Side-chain swaps in a minibinder against a sigma-70 domain protein

An arginine set in a loop between two glycines was the most distinctive residue of this site. It belonged to the target, a bacterial RNA polymerase sigma-70 domain-containing protein, and the binder was a helical design of 85 residues. All structures and binding effects described here were computed, and none was measured.

Target sequence: MMATKNMNITEILEGFHKVLDSLTEKERSVITRRMGFETKKETLQQIGDRYGITRERVRQIEDVGIQKIGRIMKVSNLAYIQEKGEEIVRMHGNIVTRDRLVSALIAELGIEGASYESILDIMLQSDFSLRRSKPKLGTHTYFYFPEVSKKMIESIHKEAVKILKRRGDIMEMSLLYETIRSNLFAQFGKLETIMIDSIMDVYIDIIKGEKKYIGLEKWKILNPSTLKDKAVYVLKKEKEPMHFMDISNKITEFFHEPVKISTIHNELIRNDDFVLIGRGIYVLKDWGYQSGTVLDVILDIFKKAGEPLSTDEITARVLKKRQVKKTTIYMNLQNKKYIERVGRNLYQAKA

Starting binder: SRAMAEELLRFLRGYALEYRFPEGPDEELERLLRELAFARSDAEGDRAFGRLARYMARRGFSEMDIRNFYSAWLYAKHRLRKRYR

Modelled complex:
């Protein structure tokens, strides 16, 4: 069909309000608060507290509301939005991540804005032809048609991980996909390349790289099980030097498990992946900071430079390696046992 | 070993400068750092650190300052023991 006239955002909002008008006041309130449509986004518990009912009862009301929206959408002027969503899912092999689907639909409709994503998600959830994935650790949310079974999705991912682990390195997407097709042919018959590709997007542990290469994410970082791995995760997530107590607090926050500060502290001390660079401040070894005394850092800078350096040059290079105050650097430059002044604000290591 | 203890003392002296003790390091601080660096057992080290901690408290340092110094001592001690084995 030649749809040369997309509704603008005002018309879409007006149409969606009409769909919401057919819900009971409670159903409308639950749905709008859950998605943050023209109101603050609320959890099931917060809504339950508001109405004096359980989280499960709120979920039931939401489910009924979504079903009602689905029936009304089919006869509304908004039905074409669900149809375009279905076309996008079909083009991706009958499965696609929620974020990719919503982004493509926004582009197709010619609208922009983060606040419209939740409206489109609700319209897509209400589509009786589609399924929306339930939350699962290690996956992105996705939409799919029922002919794509949960077993098929999981088997394709499991096979991809198996092949990649056996290789121990990245590989070409085409080779991985052909190997998956061959290995699973007896179980599922011919699998479409685009469907396999879409399923790779679902899983957090799969990363597509440059020039059509694919490999494993360092999934220890995404799903750490040891205390060392959890500390590495926290430092990489925060992307800055951290005090050992703050590392402990963030581990508790991110993994929902209290950990003794002394246990975290011992791990940071004993594991060479971590470097102390200040007053209780730790970083990852790979970040390029240097431990030891400030004098040792300065002497190493002189050795690598091979020439006298100014106070400003020394200061800049030390601060790349350590978290210290400039006055500490200046005090170390006065150490005549190891450092000599060779000009105005010029220093070098003593021979 | 004696070489390890001297290197630990160098580290502790350098680390102490970062705390900017009022009126600079004194003879009491130097003695306490030396006792800590040359402790022959973990028990002796813990007692020596206790004396340093009381000194730091008298000089107006917070409990967190003291815990941070404890962290640095344990870090340096552990890493130097690995190197000198």
């Amino acid at each position: 069909m030649m749809a040369t006239k997309n509704m603008n955002i005002t018309e879409i909002l007006e149409g969606f309000h009409k769909v919401l008008d057919s819900l009971t006041e409670k159903e409308r309130s639950v749905i709008t608060r859950r998605m943050g449509f023209e109101t603050k986004k609320e959890t099931l518990q917060q809504i339950g507290d508001r109405y004096g009912i359980t989280r499960e009862r709120v979920r039931q009301i939401e489910d009924v509301g979504i079903q009602k929206i689905g029936r009304i959408m089919k006869v509304s002027n908004l039905a074409y939005i669900q149809e375009k969503g279905e076309e996008i899912v079909r083009m991706h092999g009958n499965i696609v991540t929620r974020d990719r689907l919503v982004s493509a639909l926004i582009a197709e409709l010619g609208i922009e804005g983060a606040s419209y994503e939740s409206i489109l998600d609700i319209m897509l959830q209400s589509d009786f032809s589609l399924r929306r994935s339930k939350p699962k650790l290690g996956t992105h949310t996705y939409f799919y048609f029922p002919e794509v079974s949960k077993k098929m999705i999981e088997s394709i991912h499991k096979e991809a991980v198996k092949i990649l682990k056996r290789r121990g390195d990245i590989m070409e997407m085409s080779l991985l996909y052909e190997t998956i097709r061959s290995n699973l042919f007896a179980q599922f018959g011919k699998l479409e390349t685009i469907m396999i590709d879409s399923i790779m997007d679902v899983y957090i542990d799969i990363i597509k790289g440059e020039k059509k290469y694919i490999g494993l994410e360092k999934w220890k970082i995404l799903n750490p099980s040891t205390l060392k791995d959890k500390a590495v995760y926290v430092l990489k997530k925060e992307k800055e030097p951290m005090h050992f107590m703050d590392i402990s607090n963030k581990i508790t926050e991110f993994f929902h498990e209290p950990v003794k500060i002394s246990t975290i502290h011992n791990e940071l001390i004993r594991n060479d992946d971590f470097v102390l660079i200040g007053r209780g401040i730790y970083v990852l070894k790979d970040w390029g900071y240097q431990s030891g005394t400030v004098l040792d850092v300065i002497l190493d800078i002189f050795k690598k430079a091979g020439e006298p350096l100014s106070t400003d040059e020394i200061t800049a290079r030390v601060l790349k390696k350590r978290q210290v105050k400039k006055t500490t650097i200046y005090m170390n430059l006065q150490n005549k046992k190891y450092i000599e002044r060779v000009g105005r604000n010029l220093y070098q290591a003593k021979a | 070993s004696r070489a390890m203890a001297e290197e630990l003392l160098r580290f502790l002296r350098g680390y102490a400068l970062e705390y900017r003790f009022p009126e600079g390091p004194d003879e009491e601080l130097e003695r306490l750092l030396r006792e800590l660096a040359f402790a022959r057992s973990d028990a002796e080290g813990d007692r020596a650190f206790g004396r340093l901690a009381r000194y730091m408290a008298r000089r107006g340092f917070s409990e967190m300052d003291i815990r941070n110094f404890y962290s640095a001592w344990l870090y340096a001690k552990h890493r130097l023991r690995k190197r000198y084995r």

In the starting model, binder helices 1 and 4 both reached that arginine, Arg279. Helix 1 also formed salt bridges with target Asp296 and Arg322, while helix 4 lay across a largely hydrophobic patch that included target Ile269, Leu276 and Tyr282. Each variant was made from, and compared with, the best design so far, called the parent.

Variant 1. Met64Tyr and Ser71Tyr were made together in helix 4, where the methionine had rested against target Met245 and the serine had hydrogen-bonded to target His265 and Tyr282. When the pair was introduced, predicted binding weakened, and the parent was kept. Tyr64 hydrogen-bonded to target His243 and Tyr71 lay against target Phe244 and His265, but binder Glu18 and Asn68 lost their hydrogen bonds to target Arg279. The added bulk may have shifted the binder, though neither swap was tested alone.

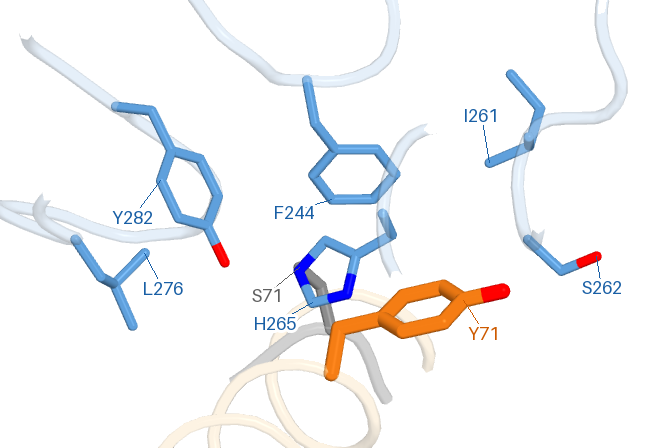
Ser71Tyr near target Phe244, His265 and Tyr282, with the old side chain gray, the new one orange and target residues blue. The close-ups each come from a single predicted structure, whose polar contacts are dashed; the text goes by what most predictions agree on, which may be fewer bonds.

Variant 2. Asn68Asp changed a helix 4 amide that had hydrogen-bonded to target His243 and the backbone of target Arg279. Introduced into the parent, it produced a loss in predicted binding and was dropped. The aspartate kept the histidine bond and stayed against the arginine, but the backbone bond disappeared. That bond probably needed a hydrogen donor, which an amide supplies and a carboxylate does not.

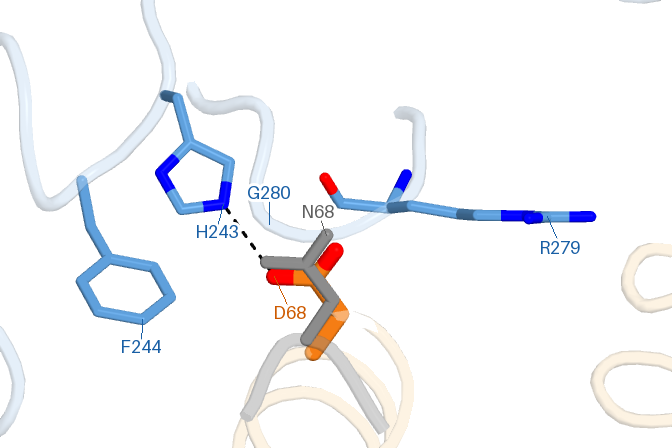
Asn68Asp with target His243, Phe244, Arg279 and Gly280.

Variant 3. Glu18Phe replaced a helix 1 glutamate that had formed a salt bridge with target Arg322 and, through its backbone, a hydrogen bond with target Arg279. For this variant, computed affinity declined sharply, so the parent stood. The binder could no longer be placed reliably. A large nonpolar ring presumably suited these polar surroundings poorly.

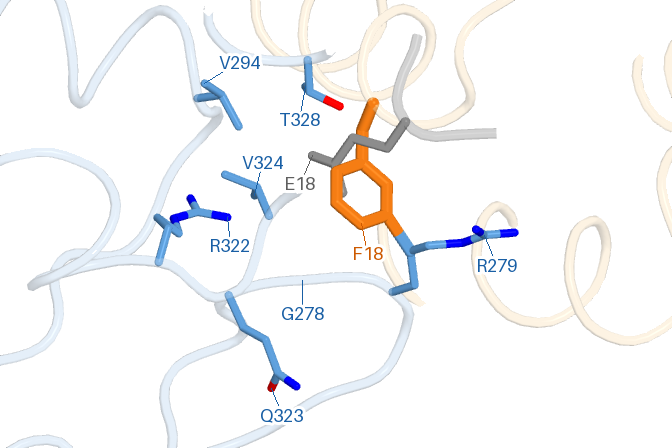
Glu18Phe among target Arg279, Val294, Arg322 and Thr328.

Variant 4. His78Phe altered a helix 4 ring that had lain against target Ile269 and Arg270. The swap seemed not to matter for predicted binding and was not carried forward. Phenylalanine touched the same residues, which suggested that the histidine served mainly as a flat packing surface, its nitrogens adding little.

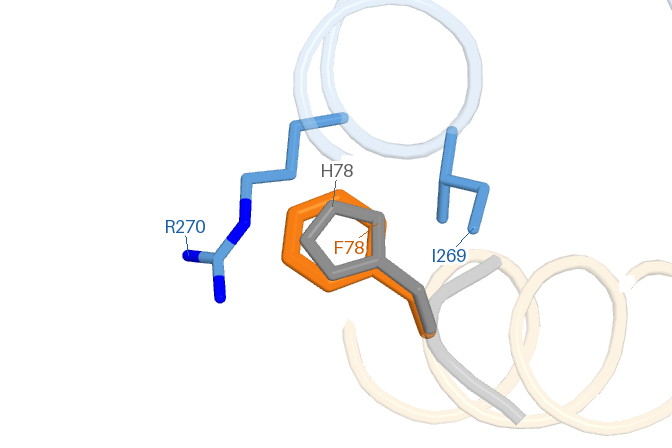
His78Phe beside target Ile269 and Arg270.

Variant 5. Leu17Ile in helix 1 was paired with Leu74Phe in helix 4. Leu17 had only grazed target Thr328, Met331 and Asn332, whereas Leu74 had sat against target Ile269. When both entered the parent, modelled binding was greatly weakened, and the pair was discarded. No dependable binding geometry emerged. Branching close to the helix backbone at 17 or crowding at 74 could have been responsible, but the two could not be separated.

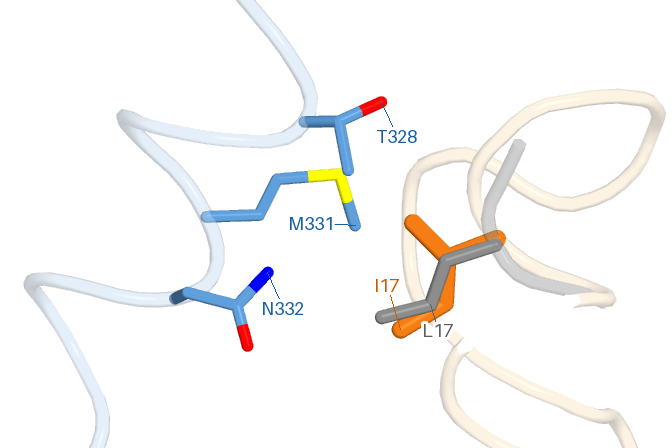
Leu17Ile near target Thr328, Met331 and Asn332, with the variant superimposed on the parent's pose.

Variant 6. Phe11Leu and Glu18Asp both put smaller side chains into helix 1. Phe11 had covered target Gly292 and Thr293, and Glu18 had engaged target Arg279 and Arg322. Together the swaps produced a gain in predicted binding, and this design became the parent. Leu11 made only glancing contact, Asp18 settled against target Thr328 without the salt bridge, and binder Tyr15 lost its bond to the backbone of target Gly278. These contacts did not readily explain the gain. Smaller residues may have let the helix seat better, but neither swap could be credited alone.

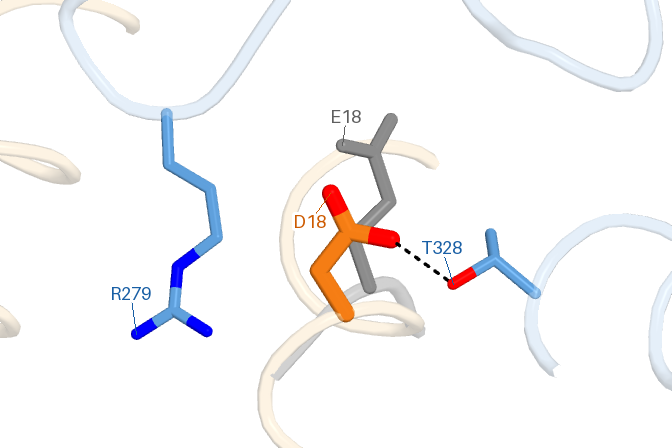
Glu18Asp with target Arg279 and Thr328, the old binder superimposed on the new pose.

Variant 7. Ser71Val removed the helix 4 hydroxyl that had hydrogen-bonded to target His265 and Tyr282, beside target Phe244. For this variant, predicted affinity improved, making it the new parent. Valine nestled among target Phe244, Leu276 and Tyr282. Elsewhere, binder Leu17 reached target Asn332 and binder Tyr19 bonded to the backbone of target Gly278, while binder Asn68 lost its backbone bond to target Arg279. Filling a hydrophobic hollow with a compact side chain was apparently worth more than the serine's hydrogen bonds.

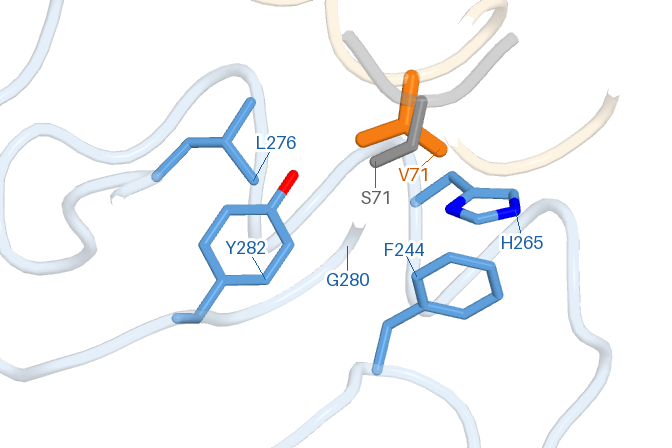
Ser71Val among target Phe244, His265, Leu276 and Tyr282.

Variant 8. Asn68Phe and Val71Ala changed neighbouring turns of helix 4. The asparagine had bonded to target His243 and leaned on target Arg279, and the valine had occupied the hydrophobic hollow. The combination seemed to hurt predicted binding badly and was set aside. The modelled complex was too uncertain to read. Loss of the amide, crowding by the ring and an underfilled hollow were all plausible causes.

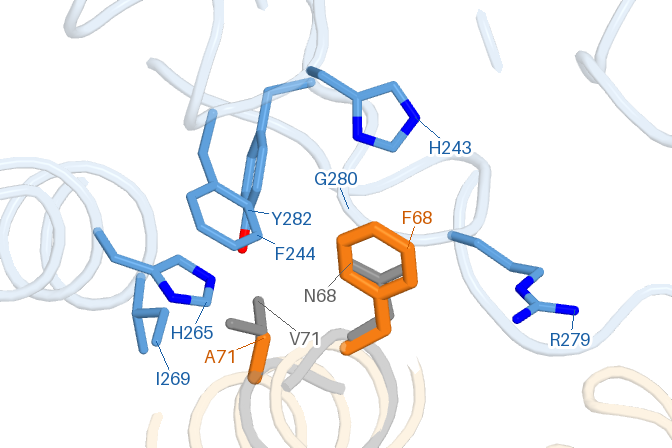
Asn68Phe and Val71Ala with target His243, Phe244, Arg279 and Tyr282.

Variant 9. Leu17Trp enlarged a helix 1 residue that by now lay against target Met331 and Asn332. When it was introduced, computed binding weakened, and leucine was retained. Tryptophan kept only the methionine contact. Binder Glu23 lost its own contact with that methionine, and binder Tyr19 its bond to target Gly278, so the indole may have pushed this stretch of the binder out of position.

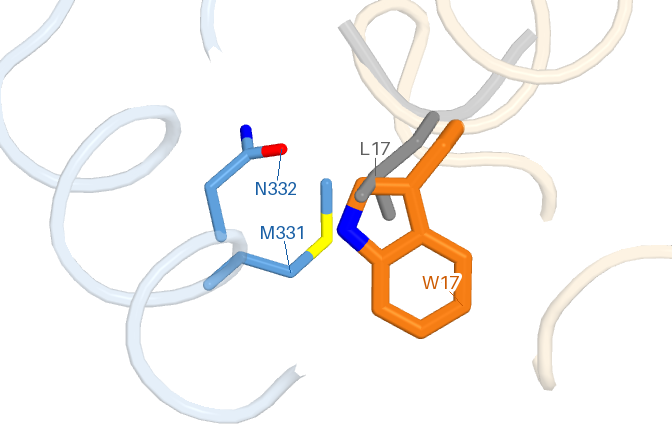
Leu17Trp beside target Met331 and Asn332.

Variant 10. Arg20Gln, in the loop after helix 1, was combined with Arg79Tyr in helix 4. Arg20 had bonded to target Thr327 and touched target Met331. Arg79 had paired with target Asp272 and bonded to the target backbone at Asn271 and Phe274. The swaps produced a loss in modelled binding and were not kept. Gln20 hydrogen-bonded to target Thr327 and Thr328, but Tyr79 found no lasting partner. Losing the Arg79 network was the likelier cause, although that swap was not isolated and the contacts of binder Asp18 also shifted.

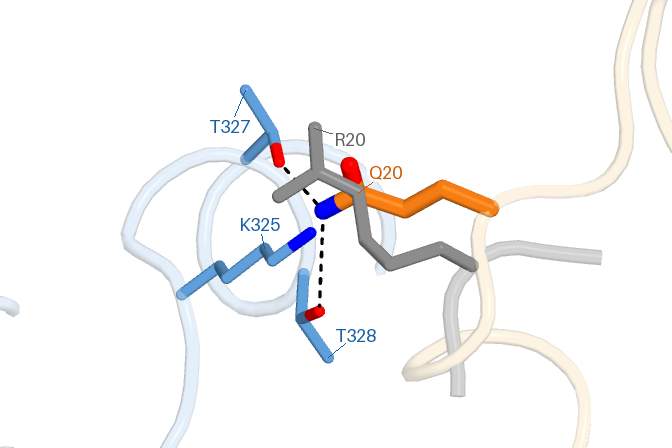
Arg20Gln near target Lys325, Thr327 and Thr328, with the old binder superimposed on the new pose.

Variant 11. Arg10Lys exchanged one positive side chain for another at the helix 1 salt bridge with target Asp296. Predicted affinity declined steeply, and the arginine stayed. Lysine made no such bridge and merely brushed target Tyr338. Charge alone was evidently not enough, and the position probably needed the reach and forked hydrogen-bonding geometry of arginine.

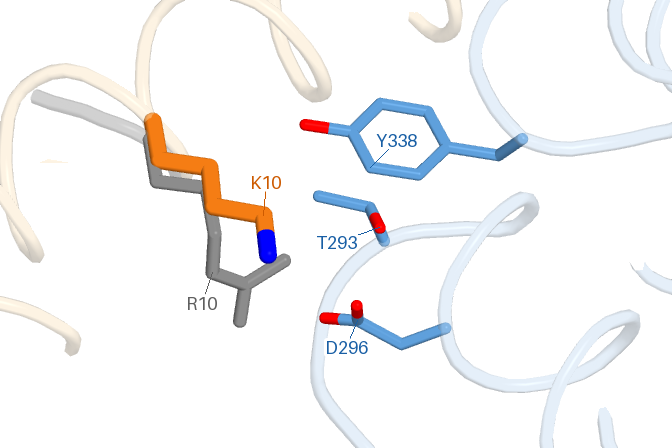
Arg10Lys with target Thr293, Asp296 and Tyr338.

Variant 12. Arg20Glu reversed the charge of the binder loop residue that had contacted target Thr327 and Met331. It seemed to make little difference to computed binding, and the parent remained. Glutamate formed a salt bridge with target Arg279, while binder Leu17, Asp18 and Glu23 lost contacts with target Asn332, Arg279 and Met331, respectively. The new bridge may have roughly offset those losses.

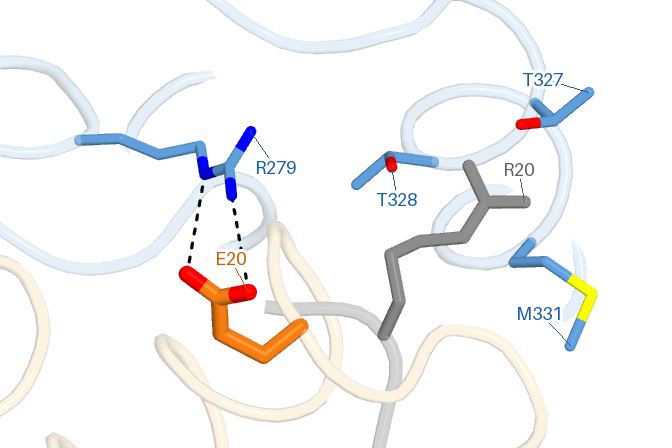
Arg20Glu among target Arg279, Thr327, Thr328 and Met331.

Variant 13. Met64Ile put a shorter, branched residue in helix 4, where the parent's methionine had rested on target His243. When it was introduced, predicted binding was essentially unchanged, and the swap was not adopted. Isoleucine scarcely reached the histidine. Binder Asn68 regained its backbone bond to target Arg279, and binder Arg79 lost the one to target Asn271. Packing at position 64 appeared to contribute little.

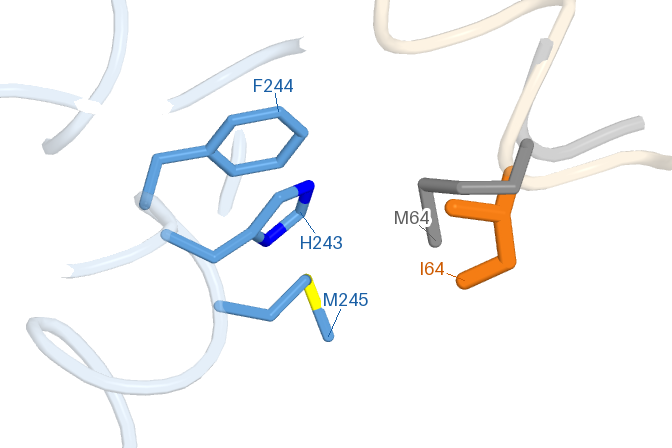
Met64Ile beside target His243, Phe244 and Met245.

Variant 14. Ala72Ile and His78Trp added bulk to helix 4, where the alanine had skimmed target Leu276 and the histidine had lain on target Ile269 and Arg270. Introduced into the parent, they produced a loss in expected binding and were dropped. Tryptophan kept the histidine's partners, and isoleucine gained little contact. Binder Tyr75 came away from target Val275, and binder Tyr19 lost its bond to target Gly278. Either larger residue might have disturbed the fit.

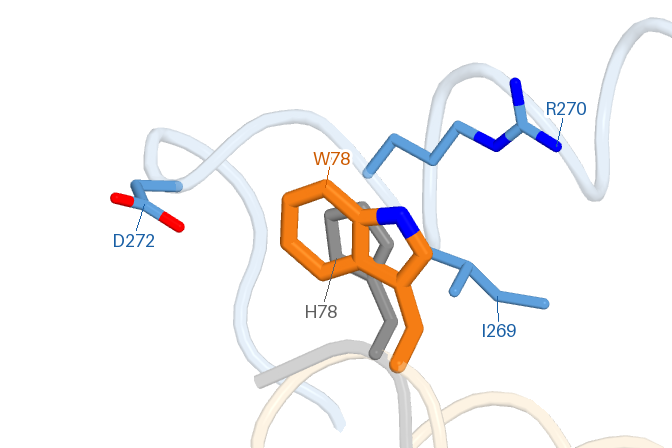
His78Trp with target Ile269, Arg270 and Asp272.

Variant 15. Asp18Ala and Asn68Thr altered polar residues in helices 1 and 4. In this parent, Asp18 had touched target Thr328 and hydrogen-bonded to target Asn332 and the backbone of target Val294, with its own backbone bonded to target Arg279. Asn68 had engaged target His243 and Arg279. For this variant, modelled affinity fell a long way, and the parent was kept. No trustworthy placement was found. Alanine could not have made the aspartate's side-chain bonds, and threonine may have been too short to replace the amide, but their shares of the loss were unknown.

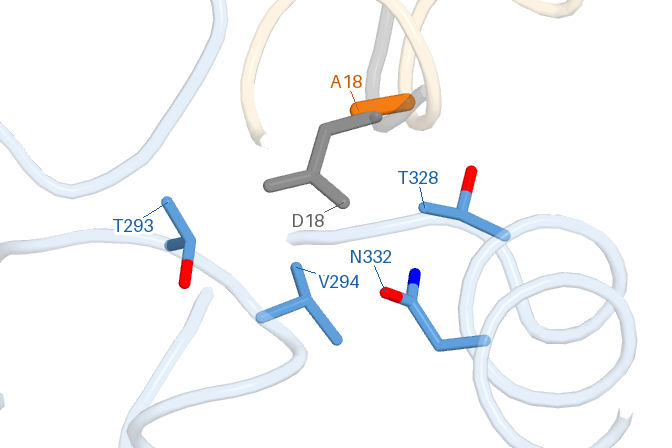
Asp18Ala near target Thr293, Val294, Thr328 and Asn332, with the variant superimposed on the parent's pose.

Variant 16. Gly14Leu added a side chain where helix 1 had only lightly touched target Thr293. The swap seemed to hurt predicted binding severely and was rejected. The model gave no convincing arrangement of the two proteins. Glycine probably allowed the helix to approach closely, so its sparse contact need not have meant spare room.

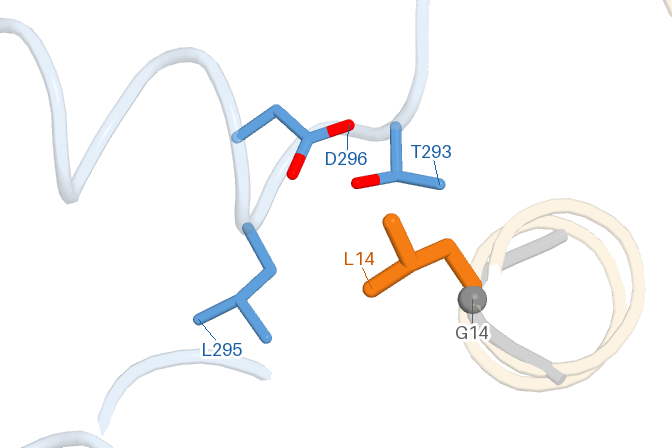
Gly14Leu near target Thr293, Leu295 and Asp296, with the variant superimposed on the parent's pose.

The best design overall was variant 7, which carried Phe11Leu, Glu18Asp and Ser71Val. It was predicted to bind far better than the starting binder, and its interface was modelled with confidence.

Final binder: SRAMAEELLRLLRGYALDYRFPEGPDEELERLLRELAFARSDAEGDRAFGRLARYMARRGFSEMDIRNFYVAWLYAKHRLRKRYR

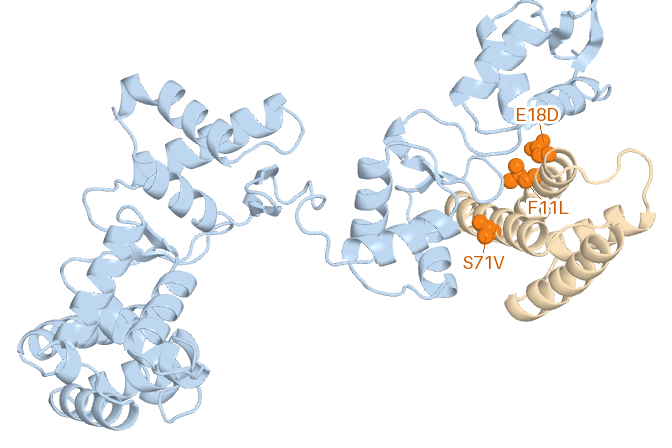
The whole final complex, with the target pale blue, the binder pale orange and the side chains that differ from the start as orange spheres.

Taken together, the predictions favored a binder that held the target's Arg279 loop with two closely fitting helices. On helix 1, they favored arginine at 10 for target Asp296, glycine at 14, and leucine at 17 against target Met331 and Asn332. A short hydrogen-bonding aspartate at 18 was preferred in company with leucine at 11. Binder Tyr19 lay against target Arg279 but was never varied.

On helix 4, the clearest preference was for a compact hydrophobic residue at 71, among target Phe244, Leu276 and Tyr282. The models also favored asparagine at 68 for target His243 and, less certainly, arginine at 79 for target Asp272 and the nearby backbone. Binder Leu74 and Tyr75 covered target Ile269, and binder Lys82 paired with target Asp272, though none of these was tested alone. Binder positions 20, 64 and 78 each tolerated a swap without benefit. The predictions argued against lysine at 10, aspartate at 68, and bulky hydrophobic replacements at 14, 17 or 18. Every pair of swaps that put a new or larger aromatic ring on helix 4 also lowered predicted binding.